# Mutations at the interface between a nanobody and a bacterial nucleotidyltransferase domain

The target was a bacterial nucleotidyltransferase domain-containing protein. The site addressed by the binder, a nanobody, spanned helices, strands and loops, and consisted of a hydrophobic patch bordered by charged residues.

Target sequence: MVDATVMSAIRAYLDQVREAGIHVSRAVLFGSHARGQGGPDSDIDLVVIAPEFDPRPDRELVRRLWRVRATSDSRIEPIAAGVRQWEREDGSALLELARREGVEVG

Starting nanobody: QVQLQESGGGLVQPGGSLRLSCAASGSIDPKTLLGWYRQAPGKQRELVAAILHGGFELYADSVKGRFTISRDNAKNTVYLQMNSLKPEDTAVYYCTAFNFRSQEQYWGQGTQVTVSS

Structure prediction before any mutation:
């Protein structure tokens, strides 16, 4: 069960990412909070899925996710993924972990 | 900037064991995923196992129960213990690292594992 305050932080972050011009279509929480093992200082590991990240996220867009994080919740560790990238097996162990164990949010 | 060096590959009979090692050099982000992929002739590279800093382990279904991934954070080294090896495990095994912040993936040069009677 994901903590309600963690979910609120995620939703606020994704709203700010959208305000920054990234059309977030899906987001997936993984890691300790998705496993119900997160504490107050645990990272919030979050895949942010948007078409602007296809076929691979470029450096400026990744930096934008981190810029929004800096003014939102510093526990958030965003990972950019394209919509088509997320829907196909691309050999990324991190995305595979998120697909297997993640909880869709926002 | 991150360099990965695999070792421990070789020829082994079916049912045998090998232990692969991968030493990482350079600046390692504390939040780095380490893992192993393999590529058999004529096949796509596939995930074998991965481990997060903090110990969460992910395995391909084909190796679960036979392979164990571990890491020694003091030595910046990841290991793959391969037991009960089968001919279908024959492949080049690649060490990989993924940096969360930069989203950069690094690869080693690979080490050959051959399982043959």
């Amino acid at each position: 069960m994901v903590d309600a305050t963690v979910m609120s932080a995620i939703r606020a972050y994704l709203d700010q990412v959208r305000e920054a011009g990234i059309h977030v279509s899906r987001a997936v929480l993984f890691g300790s909070h998705a496993r119900g093992q997160g504490g107050p200082d645990s990272d919030i590991d979050l895949v942010v899925i948007a078409p602007e990240f296809d076929p691979r996220p470029d450096r400026e867009l990744v930096r934008r996710l981190w810029r929004v994080r800096a003014t939102s919740d510093s526990r958030i560790e965003p990972i950019a993924a394209g919509v088509r990238q997320w829907e196909r097996e691309d050999g990324s162990a991190l995305l595979e972990l998120a697909r297997r164990e993640g909880v869709e949010v926002g | 900037q991150v360099q990965l060096q695999e070792s421990g590959g070789g020829l082994v009979q079916p049912g045998g064991s090998l232990r692969l090692s991968c030493a990482a050099s350079g600046s390692i982000d504390p939040k780095t995923l380490l893992g192993w992929y393999r590529q058999a002739p004529g096949k796509q590279r596939e995930l074998v196992a991965a481990i997060l800093h903090g110990g969460f382990e992910l395995y391909a279904d084909s190796v679960k129960g036979r392979f164990t991934i571990s890491r020694d954070n003091a030595k910046n080294t990841v290991y793959l213990q391969m037991n009960s090896l089968k001919p279908e495990d024959t492949a080049v095994y690649y060490c990989t690292a993924f940096n969360f912040r930069s989203q950069e993936q690094y690869w080693g040069q690979g080490t050959q594992v051959t399982v043959s009677s």

Residues are numbered sequentially along each chain, not by an antibody scheme. All structures and effects described here were predicted by a model and have not been tested experimentally.

In the starting complex, the binder's Leu33, Phe98 and Phe100 surrounded target Leu94, while its CDR2 residues Leu52, Phe56 and Leu58 covered target Leu97. Binder Lys31 formed salt bridges with target Asp43 and Asp45. Each design added mutations to the best design so far and was compared with it.

## Leu33Ile/Phe98Leu/Phe100Tyr

Leu33Ile/Phe98Leu/Phe100Tyr left predicted binding essentially unchanged, and the starting design was retained. Ile33 in CDR1 and Leu98 in CDR3 still rested against target Leu94. Binder Tyr100 kept target Ile79 and Leu94 but traded Phe30 for contact with Glu77 and a hydrogen bond to Asp45. These conservative changes apparently preserved the hydrophobic cover without improving it.

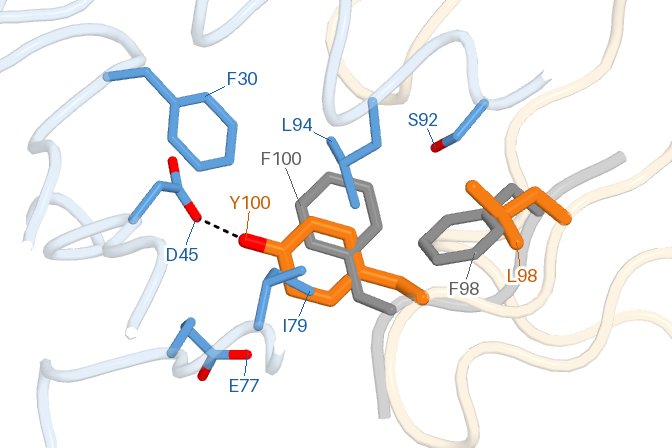
Phe100Tyr and Phe98Leu, with old side chains in gray, new ones in orange, and target residues including Asp45, Ile79 and Leu94 in blue. The close-ups each come from a single predicted structure, whose polar contacts are dashed; the discussion ignores those that don't recur across predictions.

## Ala50Tyr/Leu58Glu

The Ala50Tyr/Leu58Glu design was a poorer predicted binder. In CDR2, Ala50 had grazed target Ala93, and Leu58 had lain against target Glu96, Leu97 and Arg100. The mutant could not be placed reliably, so crowding by tyrosine and repulsion between the new glutamate and Glu96 remained conjectures.

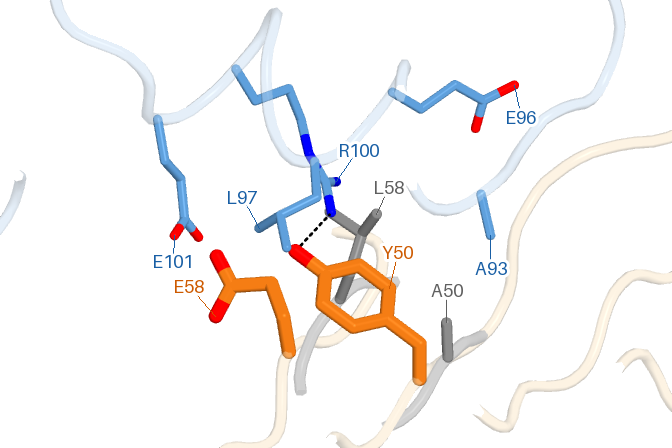
Leu58Glu and Ala50Tyr with target Ala93, Glu96, Leu97 and Arg100.

## Phe56Ser/Leu58Val/Phe100Leu

Phe56Ser/Leu58Val/Phe100Leu was predicted to boost binding greatly and became the best design so far. Binder Phe56 had touched target Arg35, Leu97 and Glu101, whereas serine kept Leu97 and hydrogen-bonded to Arg35. Val58 retained target Leu97 and Arg100, and Leu100 retained target Ile79 and Leu94. Binder Arg101 also gained a salt bridge with target Glu77. The smaller side chains may have let the surfaces settle together, although no single mutation could be credited.

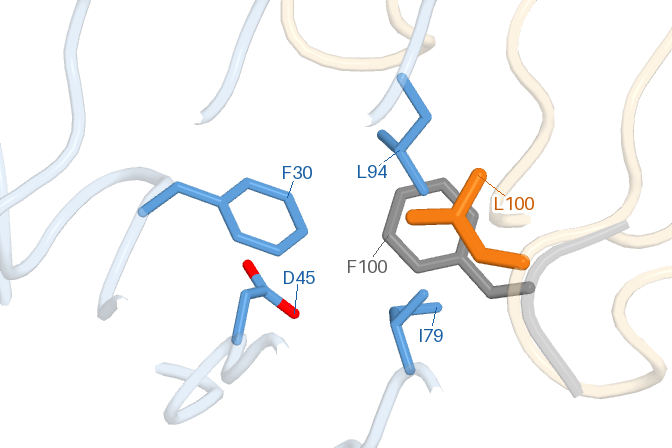
Phe100Leu with target Phe30, Asp45, Ile79 and Leu94.

## Leu33Val/Ser56Gly

Leu33Val/Ser56Gly was computed to be strongly unfavorable. Binder Leu33 had reached both Ala93 and Leu94 of the target, but valine reached only Leu94. Gly56 lost the hydrogen bond to target Arg35 and most of the contact with Leu97. Further trimming seemed to remove useful packing.

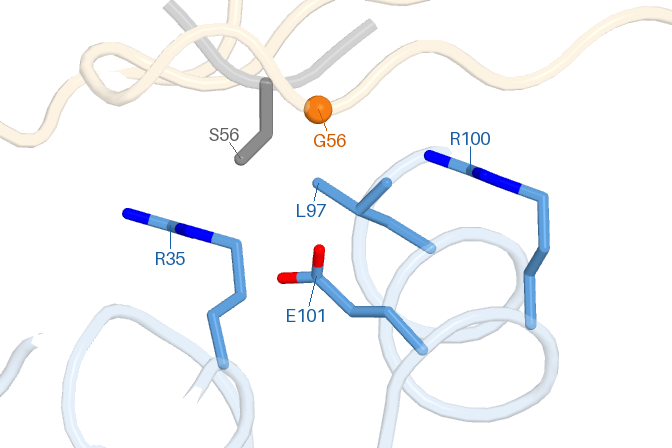
Ser56Gly with target Arg35, Leu97, Arg100 and Glu101.

## Ser56Leu/Phe98Val

With Ser56Leu/Phe98Val, the nanobody was less likely to bind, by the model. Leu56 lay against target Arg35, Leu97 and Glu101 without serine's hydrogen bond, while Val98 still met target Leu94. Binder Lys31 lost a salt bridge to target Glu77. A bulky nonpolar group may have been ill suited to the charged surroundings of position 56.

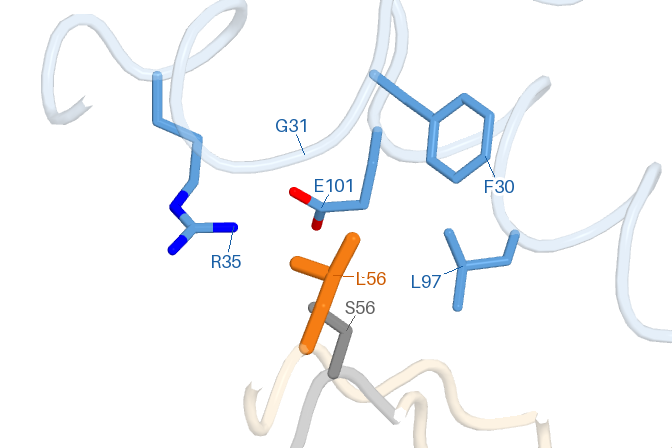
Ser56Leu with target Arg35, Leu97 and Glu101.

## Leu33Val/Val58Thr

Leu33Val/Val58Thr was predicted to diminish binding sharply. Val33 again fell short of target Ala93, and Thr58, shaped like valine but polar, kept target Leu97 while losing Arg100. Binder Gln103 gained contact with target Val62, but the binder's Lys31, Ser56 and Tyr59 lost their respective links to Asp45, Leu97 and Arg100, suggesting a wider shift of the interface.

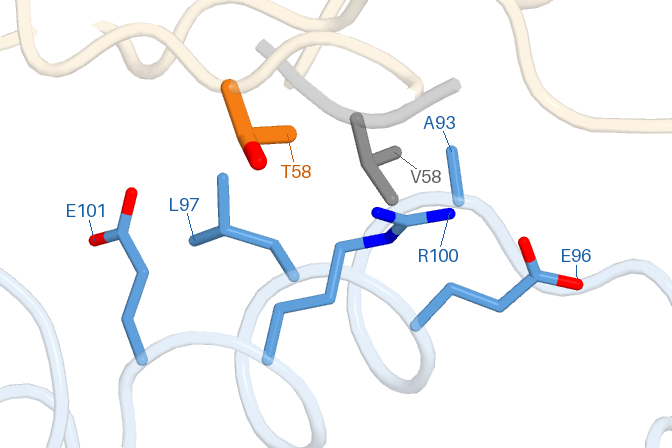
Val58Thr with target Glu96, Leu97 and Arg100.

## Ala50Ser/Leu52Ile/Phe98Tyr

Ala50Ser/Leu52Ile/Phe98Tyr gave a much poorer predicted binder. The original residues had lain by target Ala93, Phe30 and Leu94, respectively. New hydroxyl groups and altered branching might have disturbed this nonpolar region, but without a dependable model of the complex, the contacts offered no explanation.

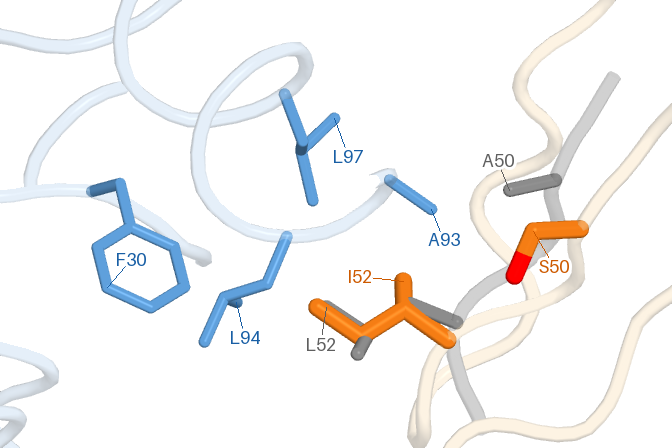
Leu52Ile and Ala50Ser with target Phe30, Ala93, Leu94 and Leu97.

## Gly55Arg/Ser56Asn

By the model, Gly55Arg/Ser56Asn made binding far less likely. Binder Gly55 had made no consistent contact, and arginine only brushed target Arg35, which is also positively charged. Asn56 replaced serine's hydrogen bond and packing with glancing contacts to target Gly31, Ser32, Arg35, Asp45 and Leu97, which apparently did not compensate.

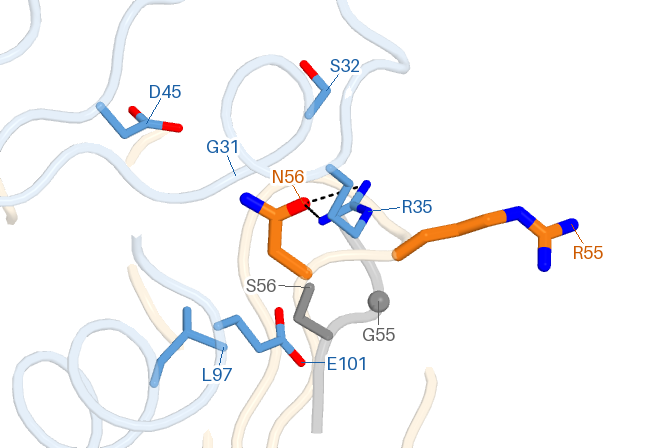
Ser56Asn and Gly55Arg with target Gly31, Ser32, Arg35 and Leu97.

## Leu33Ile/Ser56Arg

The computed effect of Leu33Ile/Ser56Arg was highly unfavorable. Arg56 formed a salt bridge with target Glu101, but put a positive charge beside Arg35, serine's former partner. Binder Ile33 and Tyr37 no longer packed against target Ala93, Lys31 lost its bridge to target Asp45, and Val58 lost target Arg100. The new ion pair seemed insufficient to offset these costs.

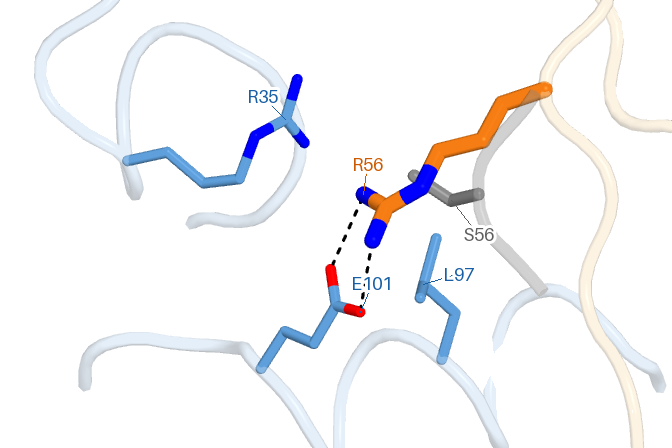
Ser56Arg with target Arg35, Leu97 and Glu101.

## Ser56Pro/Tyr59His/Arg101Asn

Ser56Pro/Tyr59His/Arg101Asn was predicted to diminish binding greatly. Pro56 touched target Arg35 and Leu97 without a hydrogen bond, while His59 preserved the backbone bond to target Arg100. In CDR3, Arg101 had packed against target Trp66 and paired with Glu77, but the shorter, neutral asparagine scarcely reached either. Binder Lys31 also lost its bridge to Glu77.

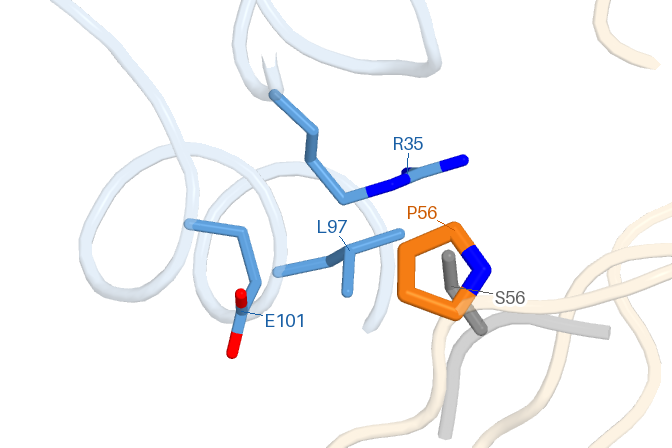
Ser56Pro with target Arg35, Leu97 and Glu101.

## Leu52Tyr/Val58Asn/Gln103Tyr

The Leu52Tyr/Val58Asn/Gln103Tyr design was far less likely to bind, by the model. Binder Leu52 had contacted target Phe30, Val58 had covered target Leu97 and Arg100, and Gln103 had lain along target Ile79 and Ala80, hydrogen-bonding to the Ala80 backbone. No reliable arrangement emerged for the mutant, so the effects of added bulk and polarity could not be traced.

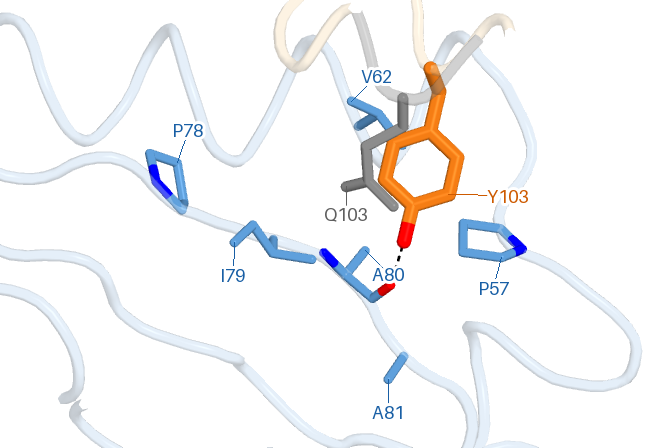
Gln103Tyr with target Val62, Pro78, Ile79 and Ala80.

## Ser56Ala/Tyr59Lys

Ser56Ala/Tyr59Lys produced a better predicted binder and was carried forward as the best design so far. Ala56 kept contact with target Leu97 but gave up the hydrogen bond to Arg35, suggesting that small size mattered more than the hydroxyl. Lys59 bonded to target Arg100 through its backbone, as tyrosine had, and binder Lys31 lost its salt bridge with target Glu77. The contacts alone did not explain the gain.

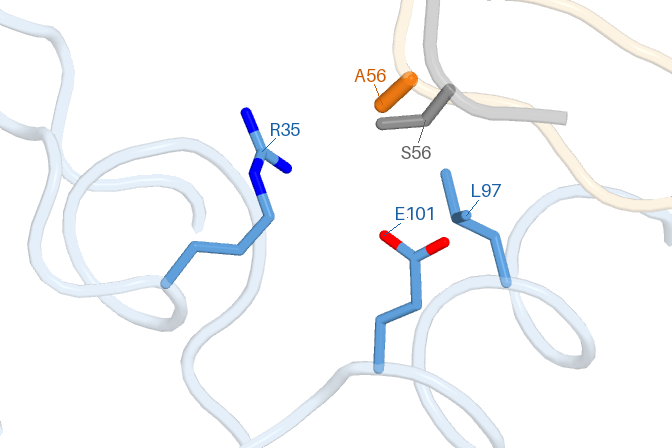
Ser56Ala with target Arg35, Leu97 and Glu101.

## His53Asp/Gly55Arg

His53Asp/Gly55Arg was computed to be unfavorable. Neither CDR2 position made lasting contact with the target before or after mutation. Nevertheless, binder Leu52 lost target Leu97, and binder Arg101 lost a backbone hydrogen bond to target Trp66. The effect was presumably indirect, perhaps because glycine permitted a loop shape that arginine disfavored.

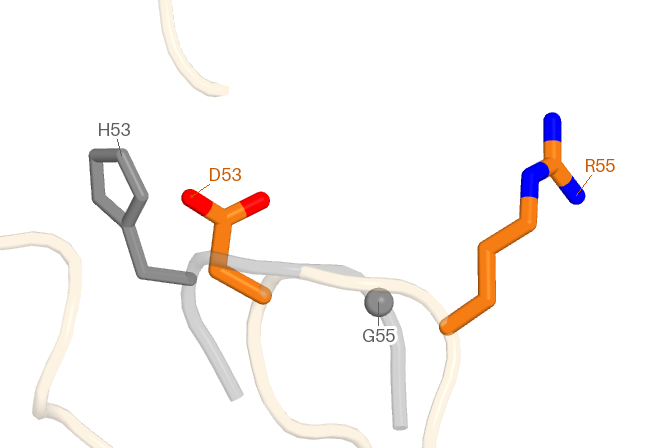
Gly55Arg and His53Asp, with no target residue near enough to be drawn.

## Leu52Val/Ala56Val/Val58Ser

Leu52Val/Ala56Val/Val58Ser yielded a far poorer predicted binder. All three original residues had packed against target Leu97. Val52 now hardly reached it, Val56 moved to target Gly31 and Arg35, and Ser58 kept it but exchanged target Glu96 and Arg100 for Glu101. Binder Leu47 also lost target Ala93. Thinner hydrophobic cover of this helix was a plausible cause.

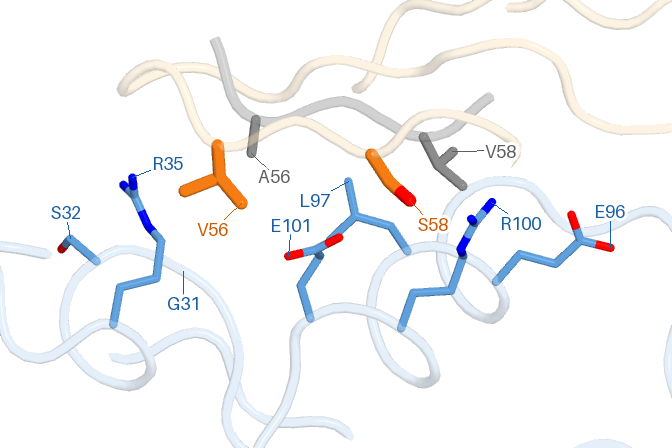
Val58Ser and Ala56Val with target Arg35, Glu96, Leu97 and Arg100.

## Gly55Arg/Glu57Ile

Gly55Arg/Glu57Ile was predicted to diminish binding severely. Arg55 paired with target Glu101 but approached the like-charged Arg35. Binder position 57, previously marginal, now packed against target Glu96, Leu97 and Arg100, exactly the contacts that binder Val58 lost. Isoleucine thus appeared to displace its neighbor rather than enlarge the interface.

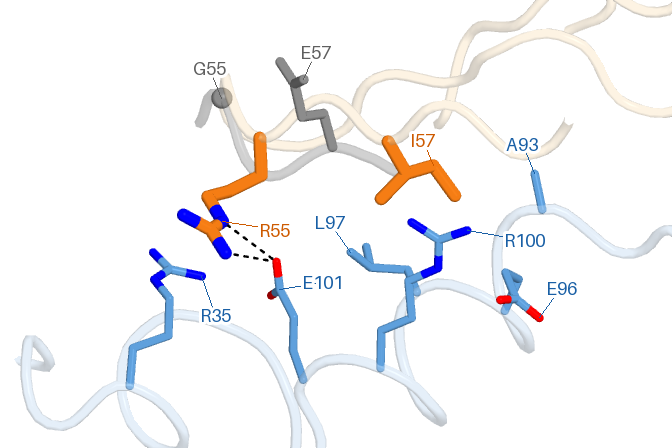
Glu57Ile and Gly55Arg with target Arg35, Leu97, Arg100 and Glu101.

## Lys31Arg/Ala56Ser/Glu57Ile

Lys31Arg/Ala56Ser/Glu57Ile was computed to be roughly neutral and was not adopted. In CDR1, Arg31 bridged target Asp43 and Glu77 instead of Asp43 and Asp45. Ser56 restored the hydrogen bond to target Arg35, and Ile57 only skimmed Leu97. Binder Leu52 and Leu100 lost target Leu97 and Leu94, respectively, so polar gains may have balanced packing losses.

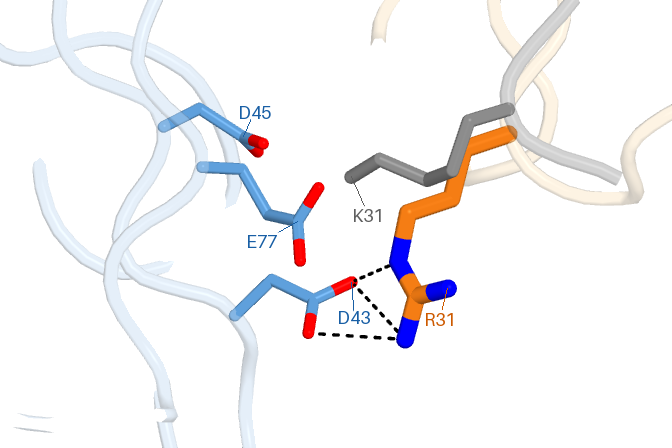
Lys31Arg with target Asp43, Asp45 and Glu77.

## Lys31Arg/Gly55Arg

Lys31Arg/Gly55Arg left the nanobody much less likely to bind, by the model. Arg31 kept the bridges to target Asp43 and Asp45 but lost contact with Glu77, and Arg55 brought its charge near target Arg35. Binder Leu52 lost target Leu97, and Arg101 its hydrogen bond to target Trp66. Because Lys31Arg had been tolerated in the preceding combination, Gly55Arg was the likelier cause, though it was not isolated.

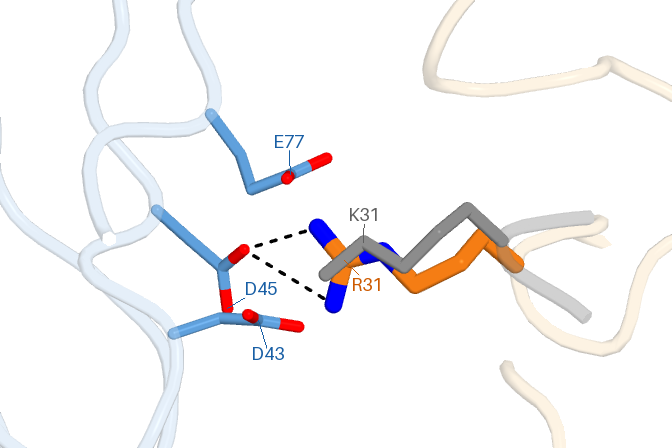
Lys31Arg beside the target's Asp43, Asp45 and Glu77.

## Lys59Asp/Arg101Leu/Gln103Tyr

Lys59Asp/Arg101Leu/Gln103Tyr was computed to be very unfavorable. The replaced residues had hydrogen-bonded to target Arg100, Trp66 and Ala80, respectively. Leucine could not reproduce arginine's salt bridge with target Glu77, but the mutant's placement was too uncertain to show which changes mattered.

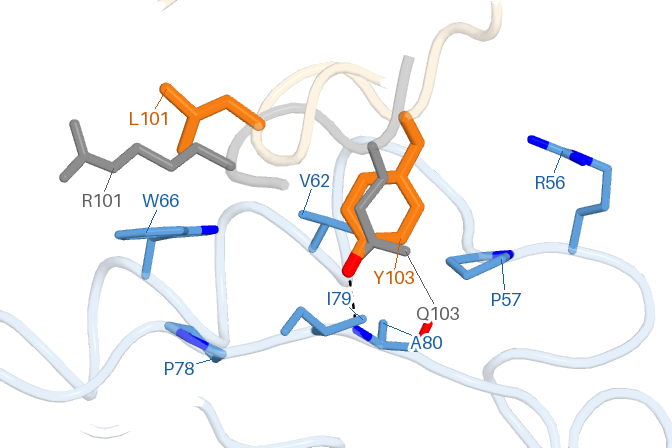
Gln103Tyr and Arg101Leu with target Trp66, Ile79 and Ala80.

## Ala56Ser/Arg101Met

The Ala56Ser/Arg101Met design was a poorer predicted binder. Ser56 regained the hydrogen bond to target Arg35. Met101 preserved both the packing and the backbone bond with target Trp66 but lacked the salt bridge to Glu77. Since serine had been tolerated earlier, the result suggested that arginine's charge contributed as well as its length.

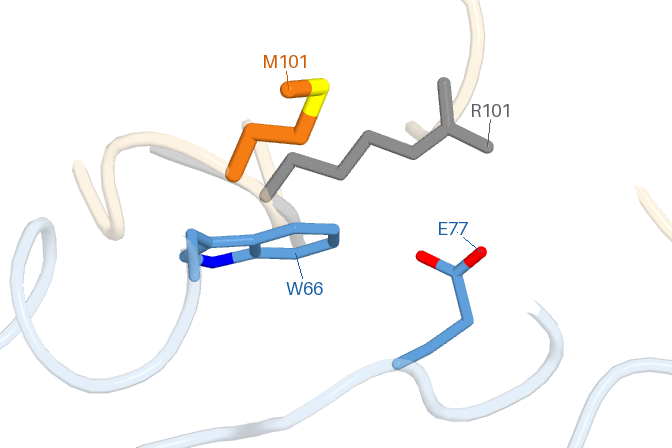
Arg101Met with target Trp66 and Glu77.

## The Phe56Ala/Leu58Val/Tyr59Lys/Phe100Leu design

The best design overall carried Phe56Ala/Leu58Val/Tyr59Lys/Phe100Leu. It was a far better predicted binder than the starting nanobody, and its interface was modelled with confidence.

Final sequence: QVQLQESGGGLVQPGGSLRLSCAASGSIDPKTLLGWYRQAPGKQRELVAAILHGGAEVKADSVKGRFTISRDNAKNTVYLQMNSLKPEDTAVYYCTAFNLRSQEQYWGQGTQVTVSS

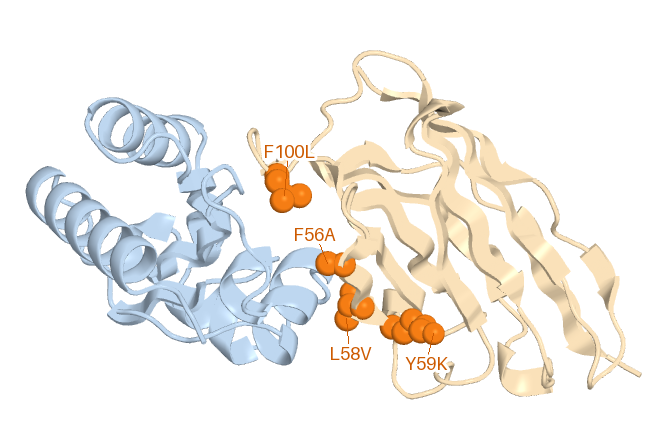
The final complex, with the target in pale blue, the binder in pale orange and the mutated side chains as orange spheres.

Because mutations were always combined, the preferences of individual positions remained inferences. The predictions favored close hydrophobic cover of two target leucines: Leu94 by binder Leu33, Phe98 and Leu100, and Leu97 by binder Leu52, Ala56 and Val58. Position 56 was best served by alanine or serine, and positions 58 and 100 by moderately sized aliphatic side chains.

Around this core, the predictions favored a positive residue at binder position 31 facing target Asp43 and Asp45, arginine at 101 for target Trp66 and Glu77, and glutamine at 103 for the backbone of target Ala80. In the framework, Tyr37 hydrogen-bonded to the backbone of target Gly91 and Ala93, Leu47 met target Ala93 and Glu96, and Asp61 paired with target Arg100, which the backbone of binder Lys59 also held. The predictions disfavored designs that replaced binder Gly55 with arginine, put glycine, proline or larger residues at 56, made 58 polar, shortened Leu33 or Leu52, or removed the charge at 101.